# Design review: an antibody Fv against a Herpetosiphon response regulator receiver protein

A phenylalanine on one of the target's helices is the landmark of this site, with all three heavy-chain CDR loops gathered around it. The target is a response regulator receiver protein from Herpetosiphon, possibly a single domain of it.

Target sequence: MRAASMAKSIMIIARTAAIPFIAEELTEHGYFPYCCDSIQLALDTVYQLNPDLILIIDHFIEGFRDPLEIYFYTRQHLNQAVPVIFVSFRHIPETLAQLDLDCFTLLEMEIAMNTIYQLLAD

Starting Fv: VH: EVQLVQSGAEVKKPGSSVKVSCKASGGTSRRYLVSWVRQAPGQGLEWMGVIALIGSPANYAQKFQGRVTITADESTSTAYMELSSLRSEDTAVYYCARSPSWRRSMNVLYYWGQGTLVTVSS VL: NFMLTQPHSVSESPGKTVTISCTRSSGSIDDFLVQWYQQRPGSAPTTVIIDDSKRPSGVPDRFSGSIDSSSNSASLTISGLKTEDEADYYCQSLGDDADDWVFGGGTKLTVL

Backbone model:
Amino acid sequence: MRAASMAKSIMIIARTAAIPFIAEELTEHGYFPYCCDSIQLALDTVYQLNPDLILIIDHFIEGFRDPLEIYFYTRQHLNQAVPVIFVSFRHIPETLAQLDLDCFTLLEMEIAMNTIYQLLAD
Amino acid sequence: EVQLVQSGAEVKKPGSSVKVSCKASGGTSRRYLVSWVRQAPGQGLEWMGVIALIGSPANYAQKFQGRVTITADESTSTAYMELSSLRSEDTAVYYCARSPSWRRSMNVLYYWGQGTLVTVSS
Amino acid sequence: NFMLTQPHSVSESPGKTVTISCTRSSGSIDDFLVQWYQQRPGSAPTTVIIDDSKRPSGVPDRFSGSIDSSSNSASLTISGLKTEDEADYYCQSLGDDADDWVFGGGTKLTVL
């Protein structure tokens, strides 16, 4: 519950050593980061958290849960389509261009962060 | 300009531990990842682990899990790598390497230290 | 786990072109970003290619990187070979996590 706060919340789904820097920068910009180290934790939490944006830093490897499960969940179950930014450790498949989300590679992390600020600006 | 200066060469006996330091100086960003990479004589490069300079938990290569400890001291801009239970196979040059910054190139080993030779012999 | 396999050595004459391959043993090369490093004897590595084909500032445009899906491999191509290009070359790609760096075995380039 965030009724007394003007801070927007950002769900971060990642397992990178860079998470402390991401969280620190988001906090410095006045956002409330909530970090999940798995897609399953994110799925279990996203409805109650009701984040203003979801940042995913992940990969597509056979045998791992599809990182897009959270994207589809928000489109199916939340009142508003939550912006999703995907930062990939892999080549970005052309099929992702058909979805309503922003994709970047790790080399474009600066652009991804600036896109967050643009999307959440009042 | 960015410089990484490592501690000097060491000779160790089997079963002991070694701790190598890597002091960063220069550059405009203090927000970067530091990796440790080793190279046995006549052999290739082998990644050992990575840490954010602010001292959050490190991530380790599976091969070294349980034997390597990577730490950082943000106040001195120094990363450390400690390898325990040394064997003759651990004789190698140990390099630290860092990204330019976490926002643009966090997974690129762009700046390299001069290397530290660790010799394990009885 | 997977391996990145490189030829042990290659050689070529000054002015000519050489290609160094990097073959991924499992998983598709198309799914992973590939970096290339140059290491001269007695020196630390330097980066010559990132993100499959991009050159960092200061790397000559005679260095190029590419991906070949049919052979599941990446390649580093050096045209207009110079004697200063004599070095060991390593490919590197990511494994299961963002922080899981895997290097190829390395290729010694001799310029004769």

All structures and outcomes here are computed predictions, untested by experiment. HC and LC mark the binder's heavy and light chains, and unprefixed residues belong to the target. Numbering runs sequentially along each chain and follows no antibody scheme.

At the start, HC Arg31, HC Leu33, HC Ala52, HC Ile54 and HC Trp102 surround Phe21, while HC Arg31 and HC Arg103 pair with Glu24 and Glu25, respectively. The light chain mainly meets target loops, including Arg15, Phe89, Arg90 and His91.

## 1. HC Ile54Tyr/LC Asp51Leu

The candidate carrying HC Ile54Tyr/LC Asp51Leu scores below the starting design. Originally, HC Ile54 rests on Pro20 and Phe21, and LC Asp51 lies against Leu107. The mutant cannot be placed reliably, so its contacts are unknown. A tyrosine may crowd the helix, but either mutation could be responsible.

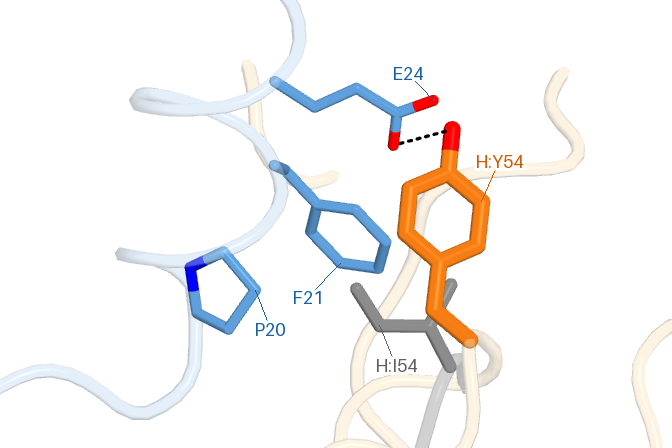
HC Ile54Tyr beside Pro20, Phe21 and Glu24, with the old side chain in gray, the new one in orange and target residues in blue. These views use one predicted model apiece and draw its polar contacts as dashes; the text follows the consensus of the predictions, so the two can differ.

## 2. HC Arg31Val

HC Arg31Val scores level with the start, which remains the running best. The arginine covers Phe21 and forms a salt bridge with Glu24, whereas valine only grazes the ring. The hydrogen bond from HC Arg103 to Asn114 also disappears. These polar links appear dispensable, perhaps because water solvates the partners about as well.

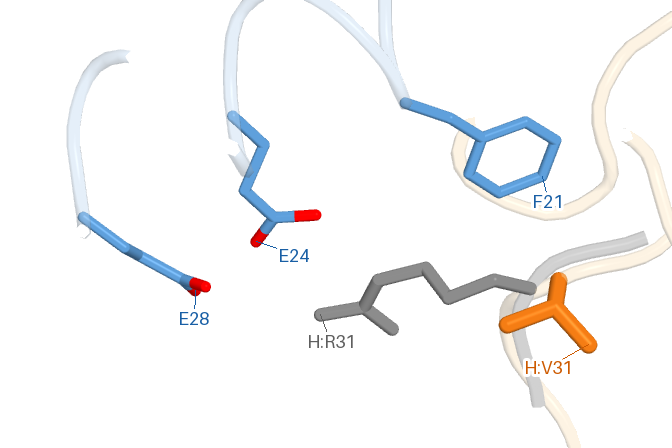
HC Arg31Val with Phe21, Glu24 and Glu28.

## 3. HC Trp102Lys

With HC Trp102Lys, the design scores far below the running best. The CDR-H3 tryptophan spans two helices, touching Phe21, Ile22 and Glu25 on one and Met109 and Met113 on the other. No dependable complex emerges with lysine. A thin, charged side chain probably cannot replace a broad ring on this largely nonpolar surface, even with Glu25 nearby.

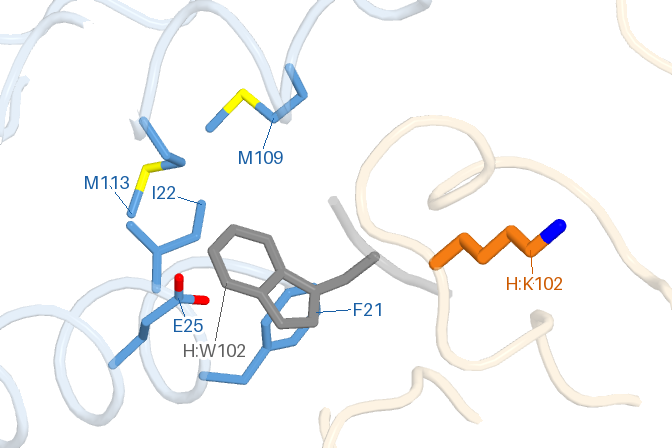
HC Trp102Lys among Phe21, Ile22, Glu25, Met109 and Met113.

## 4. LC Asp96Tyr

LC Asp96Tyr makes no appreciable difference and is not kept. The aspartate touches Ile61 and hydrogen-bonds to His59 through its backbone, while tyrosine merely skims His59 through Glu62. Elsewhere, LC Ala98 shifts from Phe89 to Arg15, LC Phe32 leaves Arg90, and HC Arg103 releases Asn114. The added ring seems to find no snug seat.

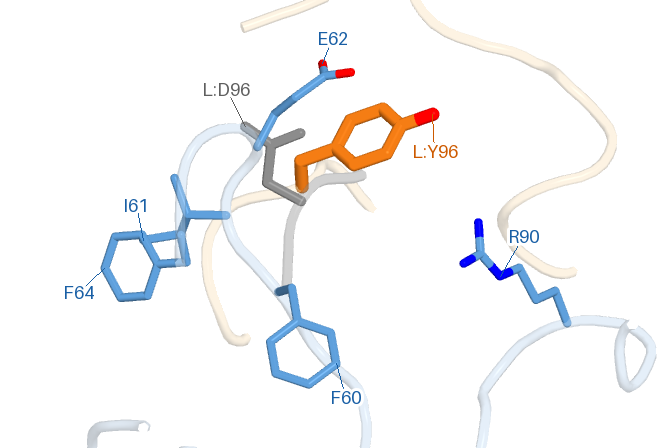
LC Asp96Tyr near Phe60, Ile61, Glu62, Phe64 and Arg90.

## 5. HC Ser56Trp

HC Ser56Trp scores on a par with the running best, so serine stays. Both side chains lean on Pro20 from CDR-H2. The much larger tryptophan picks up no new partner, which suggests an open edge with room for bulk and little use for it.

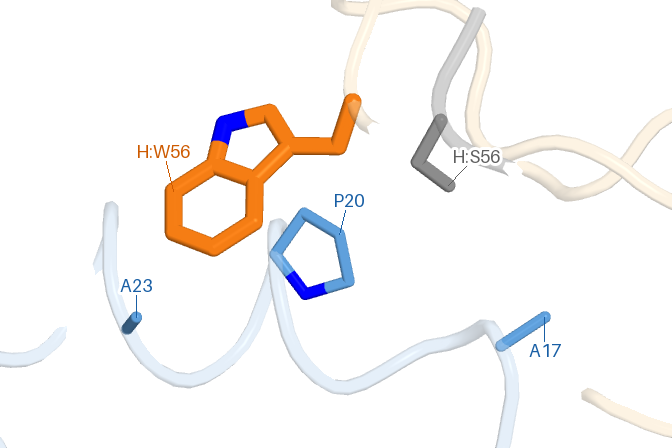
HC Ser56Trp beside Ala17, Pro20 and Ala23.

## 6. HC Arg103Met

The HC Arg103Met candidate roughly ties the running best and is set aside. Methionine still lies along Glu25 and Glu110 but gives up the Glu25 salt bridge, the hydrogen bonds to Glu110 and Asn114, and the Met113 contact. LC Asp96 also loses its bond to His59. A long, flexible side chain may matter more here than the charge.

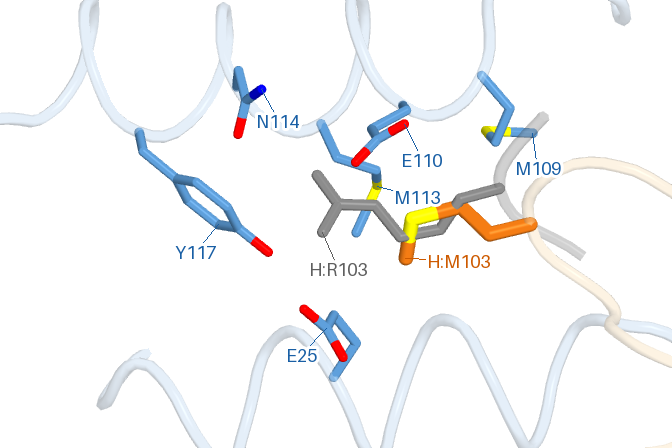
HC Arg103Met with Glu25, Glu110, Met113 and Asn114.

## 7. HC Ala52Phe

HC Ala52Phe scores far below the running best. The alanine's methyl group sits directly against Phe21, and with phenylalanine the binder has no trustworthy placement. The likely cause is steric: the target's ring already occupies the space that a second ring would need.

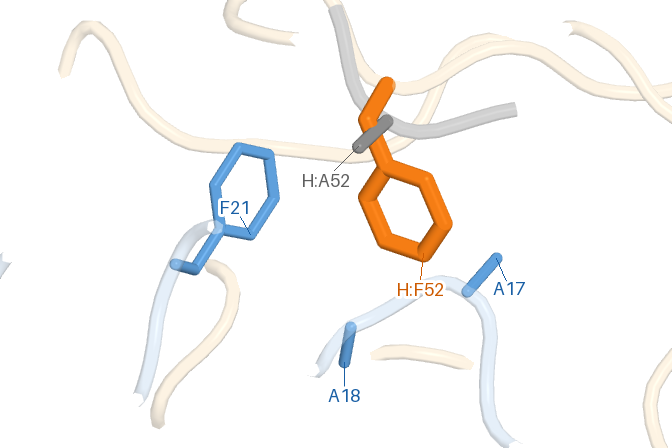
HC Ala52Phe facing Ala17, Ala18 and Phe21.

## 8. LC Ile50Thr

LC Ile50Thr leaves the standing essentially unchanged and is not adopted. Neither residue at this framework position makes lasting contact with the target. LC Ala98 gains contact with His59, while LC Asp96 loses its bond there and LC Phe32 slips off Arg90, apparently at little net cost.

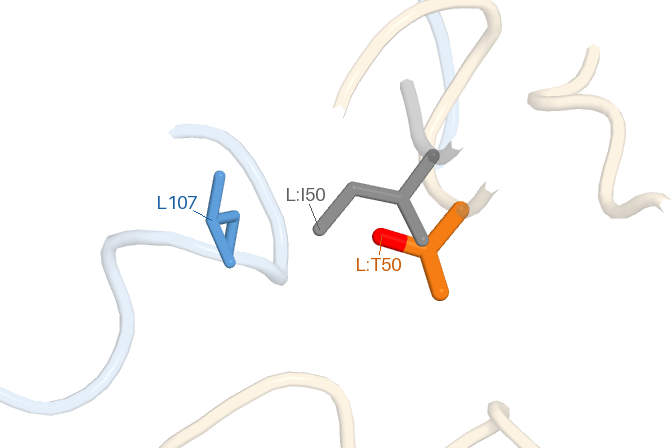
LC Ile50Thr near Leu107.

## 9. HC Ser105Ala

HC Ser105Ala scores above the start and becomes the running best. Neither serine nor alanine touches the target consistently, so contacts do not explain the gain. Removing the hydroxyl may favor a useful CDR-H3 conformation.

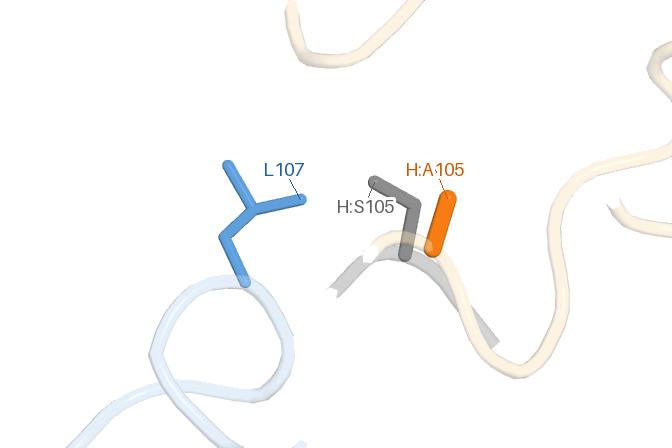
HC Ser105Ala near Leu107.

## 10. LC Phe32Leu/LC Ala98Val

Together, LC Phe32Leu/LC Ala98Val score far above the running best, and both carry forward. LC Leu32 keeps the Arg90 contact and adds a hydrogen bond from its backbone to His91. LC Ala98 only brushes His59 in the preceding design, whereas valine settles against Thr16 and Phe89.

LC Leu33 also comes to rest on Arg90 and Thr105, although HC Leu33 leaves Phe21 and LC Arg24 approaches the like-charged Arg90. A closer fit of the light chain against the target's loops plausibly explains the gain, but neither mutation can be credited alone.

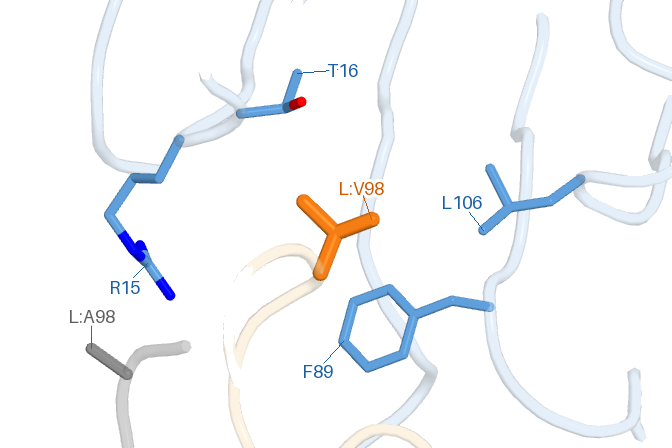
LC Ala98Val with Arg15, Thr16, Phe89 and Leu106, the old binder overlaid on the new pose.

## 11. LC Ile50Phe/LC Asp99Ser

LC Ile50Phe/LC Asp99Ser scores below the running best and is dropped. LC Ile50 by now touches Leu107, as does its replacement. LC Asp99 contacts Thr16 and hydrogen-bonds to the backbone of Ala17, while serine just reaches Arg15. LC Val98 gains contact with Arg15, and LC Leu32 parts from Arg90. Losing a carboxylate suited to accepting a backbone hydrogen bond may be the cost, though the added ring could contribute.

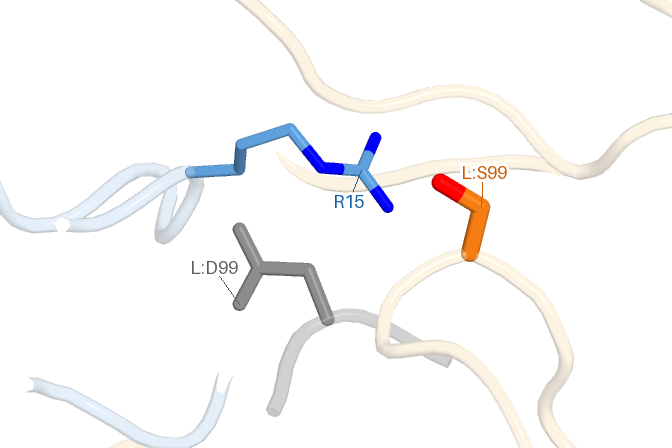
LC Asp99Ser beside Arg15, the old binder overlaid on the new pose.

## 12. HC Leu53Ala/LC Asp30Gly

The pair HC Leu53Ala/LC Asp30Gly scores above the running best and replaces it. Before and after, the HC position has only glancing contact with Phe21, and the LC position with His91. The contacts therefore offer no explanation, though smaller residues might let one or both loops settle more easily.

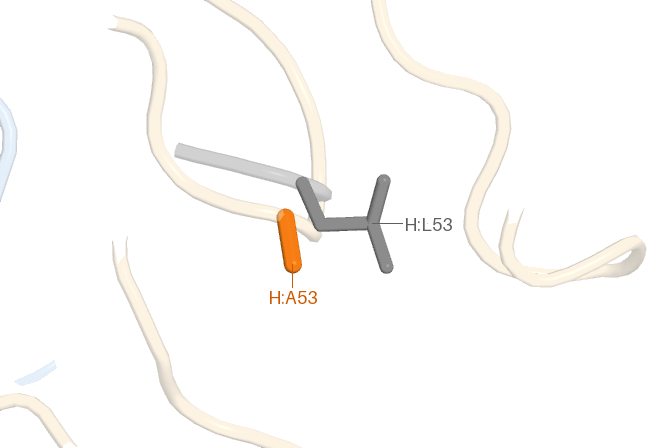
HC Leu53Ala, with no target residue close enough to draw.

## 13. HC Arg103Leu/HC Met106Leu

HC Arg103Leu/HC Met106Leu lands far below the running best. HC Leu103 touches Met109 in place of the arginine's links to Glu25, Glu110 and Asn114. HC Leu106 retains Ala18 and Leu106 of the target but misses Thr16.

Light-chain packing on Arg90, Thr105 and Leu107 also thins, although LC Val98 reaches Arg15. New salt bridges from HC Arg30 to Glu24 and HC Arg31 to Glu25 do not compensate. Branched leucine may lack the reach needed at either CDR-H3 position.

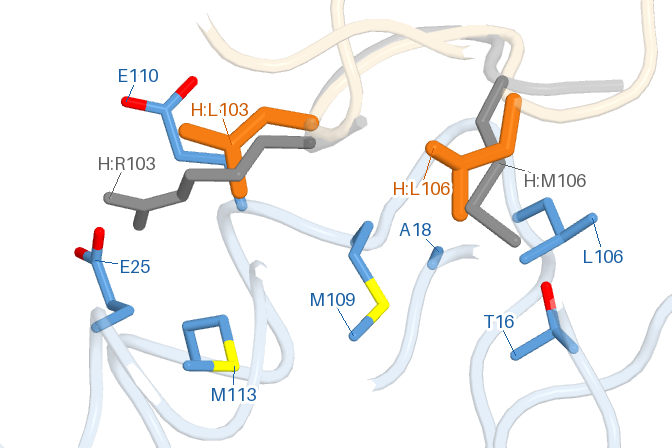
HC Arg103Leu/HC Met106Leu with Thr16, Ala18, Glu25, Leu106, Met109 and Glu110.

## 14. HC Arg103Leu/LC Leu32Asp

HC Arg103Leu/LC Leu32Asp scores far below the running best, which stands. HC Leu103 loses the arginine's polar links and sits loosely by Leu106, Met109, Glu110 and Met113. LC Asp32 keeps contact with Arg90 and adds a salt bridge, but the His91 hydrogen bond goes.

LC Leu33 leaves Arg90 and Thr105, and HC Met106 leaves Thr16, while the heavy chain gains contacts at Pro20, Phe21 and Glu25. Both mutated sites lose interactions, so the blame cannot be divided.

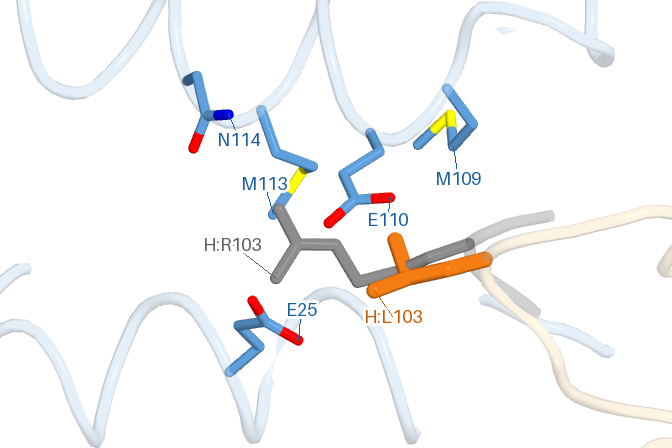
HC Arg103Leu with Glu25, Met109, Glu110, Met113 and Asn114.

## 15. LC Leu32Asp/LC Val98Thr

With LC Leu32Asp/LC Val98Thr, the candidate falls far below the running best. Aspartate trades leucine's Arg90 packing and the His91 bond for an Arg90 salt bridge. Threonine, similar to valine in shape but polar, holds Phe89 and loses Thr16.

LC Leu33 again leaves Arg90 and Thr105, and LC Ile50 leaves Leu107, while the heavy chain gains contacts at Pro20, Glu25 and Met113. Charge pairing seems a poor substitute for nonpolar fit here, although LC Leu32Asp is never tested alone.

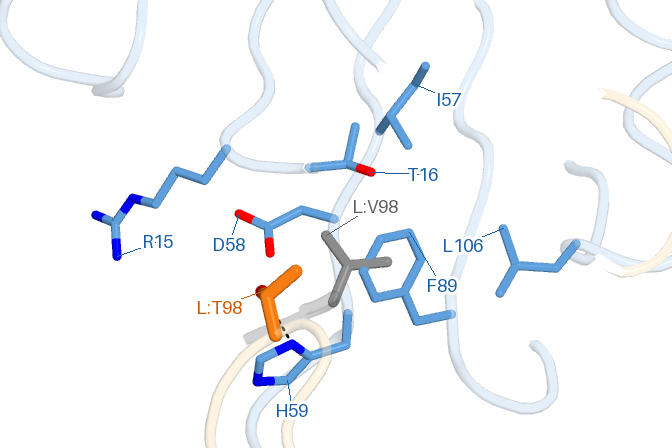
LC Val98Thr among Arg15, Thr16, His59, Phe89 and Leu106.

## The best design and what the target favors

Candidate 12 is the best overall and scores far above the start, with a confidently predicted interface. It carries HC Leu53Ala/HC Ser105Ala and LC Asp30Gly/LC Phe32Leu/LC Ala98Val.

Final Fv: VH: EVQLVQSGAEVKKPGSSVKVSCKASGGTSRRYLVSWVRQAPGQGLEWMGVIAAIGSPANYAQKFQGRVTITADESTSTAYMELSSLRSEDTAVYYCARSPSWRRAMNVLYYWGQGTLVTVSS VL: NFMLTQPHSVSESPGKTVTISCTRSSGSIGDLLVQWYQQRPGSAPTTVIIDDSKRPSGVPDRFSGSIDSSSNSASLTISGLKTEDEADYYCQSLGDDVDDWVFGGGTKLTVL

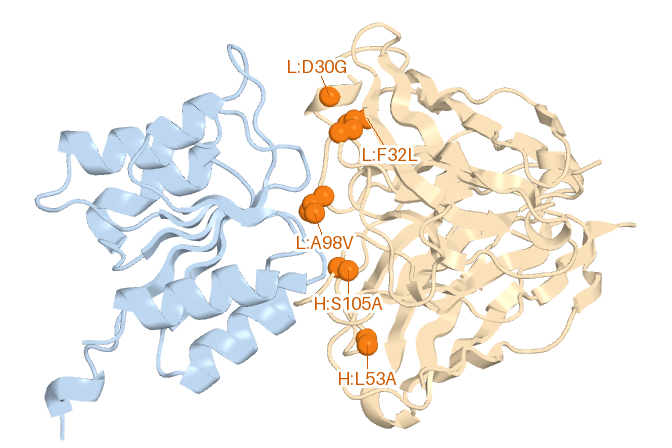
The final complex, with the target in pale blue, the binder in pale orange and side chains that differ from the start as orange spheres.

Around Phe21, the predictions favor a broad aromatic at HC Trp102 and a small side chain at HC Ala52. Single mutations support both, as well as alanine at HC 105. HC 103 appears to need length, since methionine matches arginine and both leucine-containing pairs fare badly. HC 31 and HC 56 tolerate the replacements tried.

The evidence along the target's loops comes mostly from paired mutations and is less certain. It favors aliphatic LC Leu32 against Arg90 and LC Val98 against Thr16 and Phe89, with LC Asp99 bonded to the Ala17 backbone and HC Met106 reaching Thr16. Small residues at the peripheral HC 53 and LC 30 are favored as a pair.

The predictions argue against bulk at HC 52, lysine at HC 102 and, more tentatively, polar replacements at LC 32 and LC 98. Above all, they favor preserving close packing, because added salt bridges do not rescue the candidates that lose it.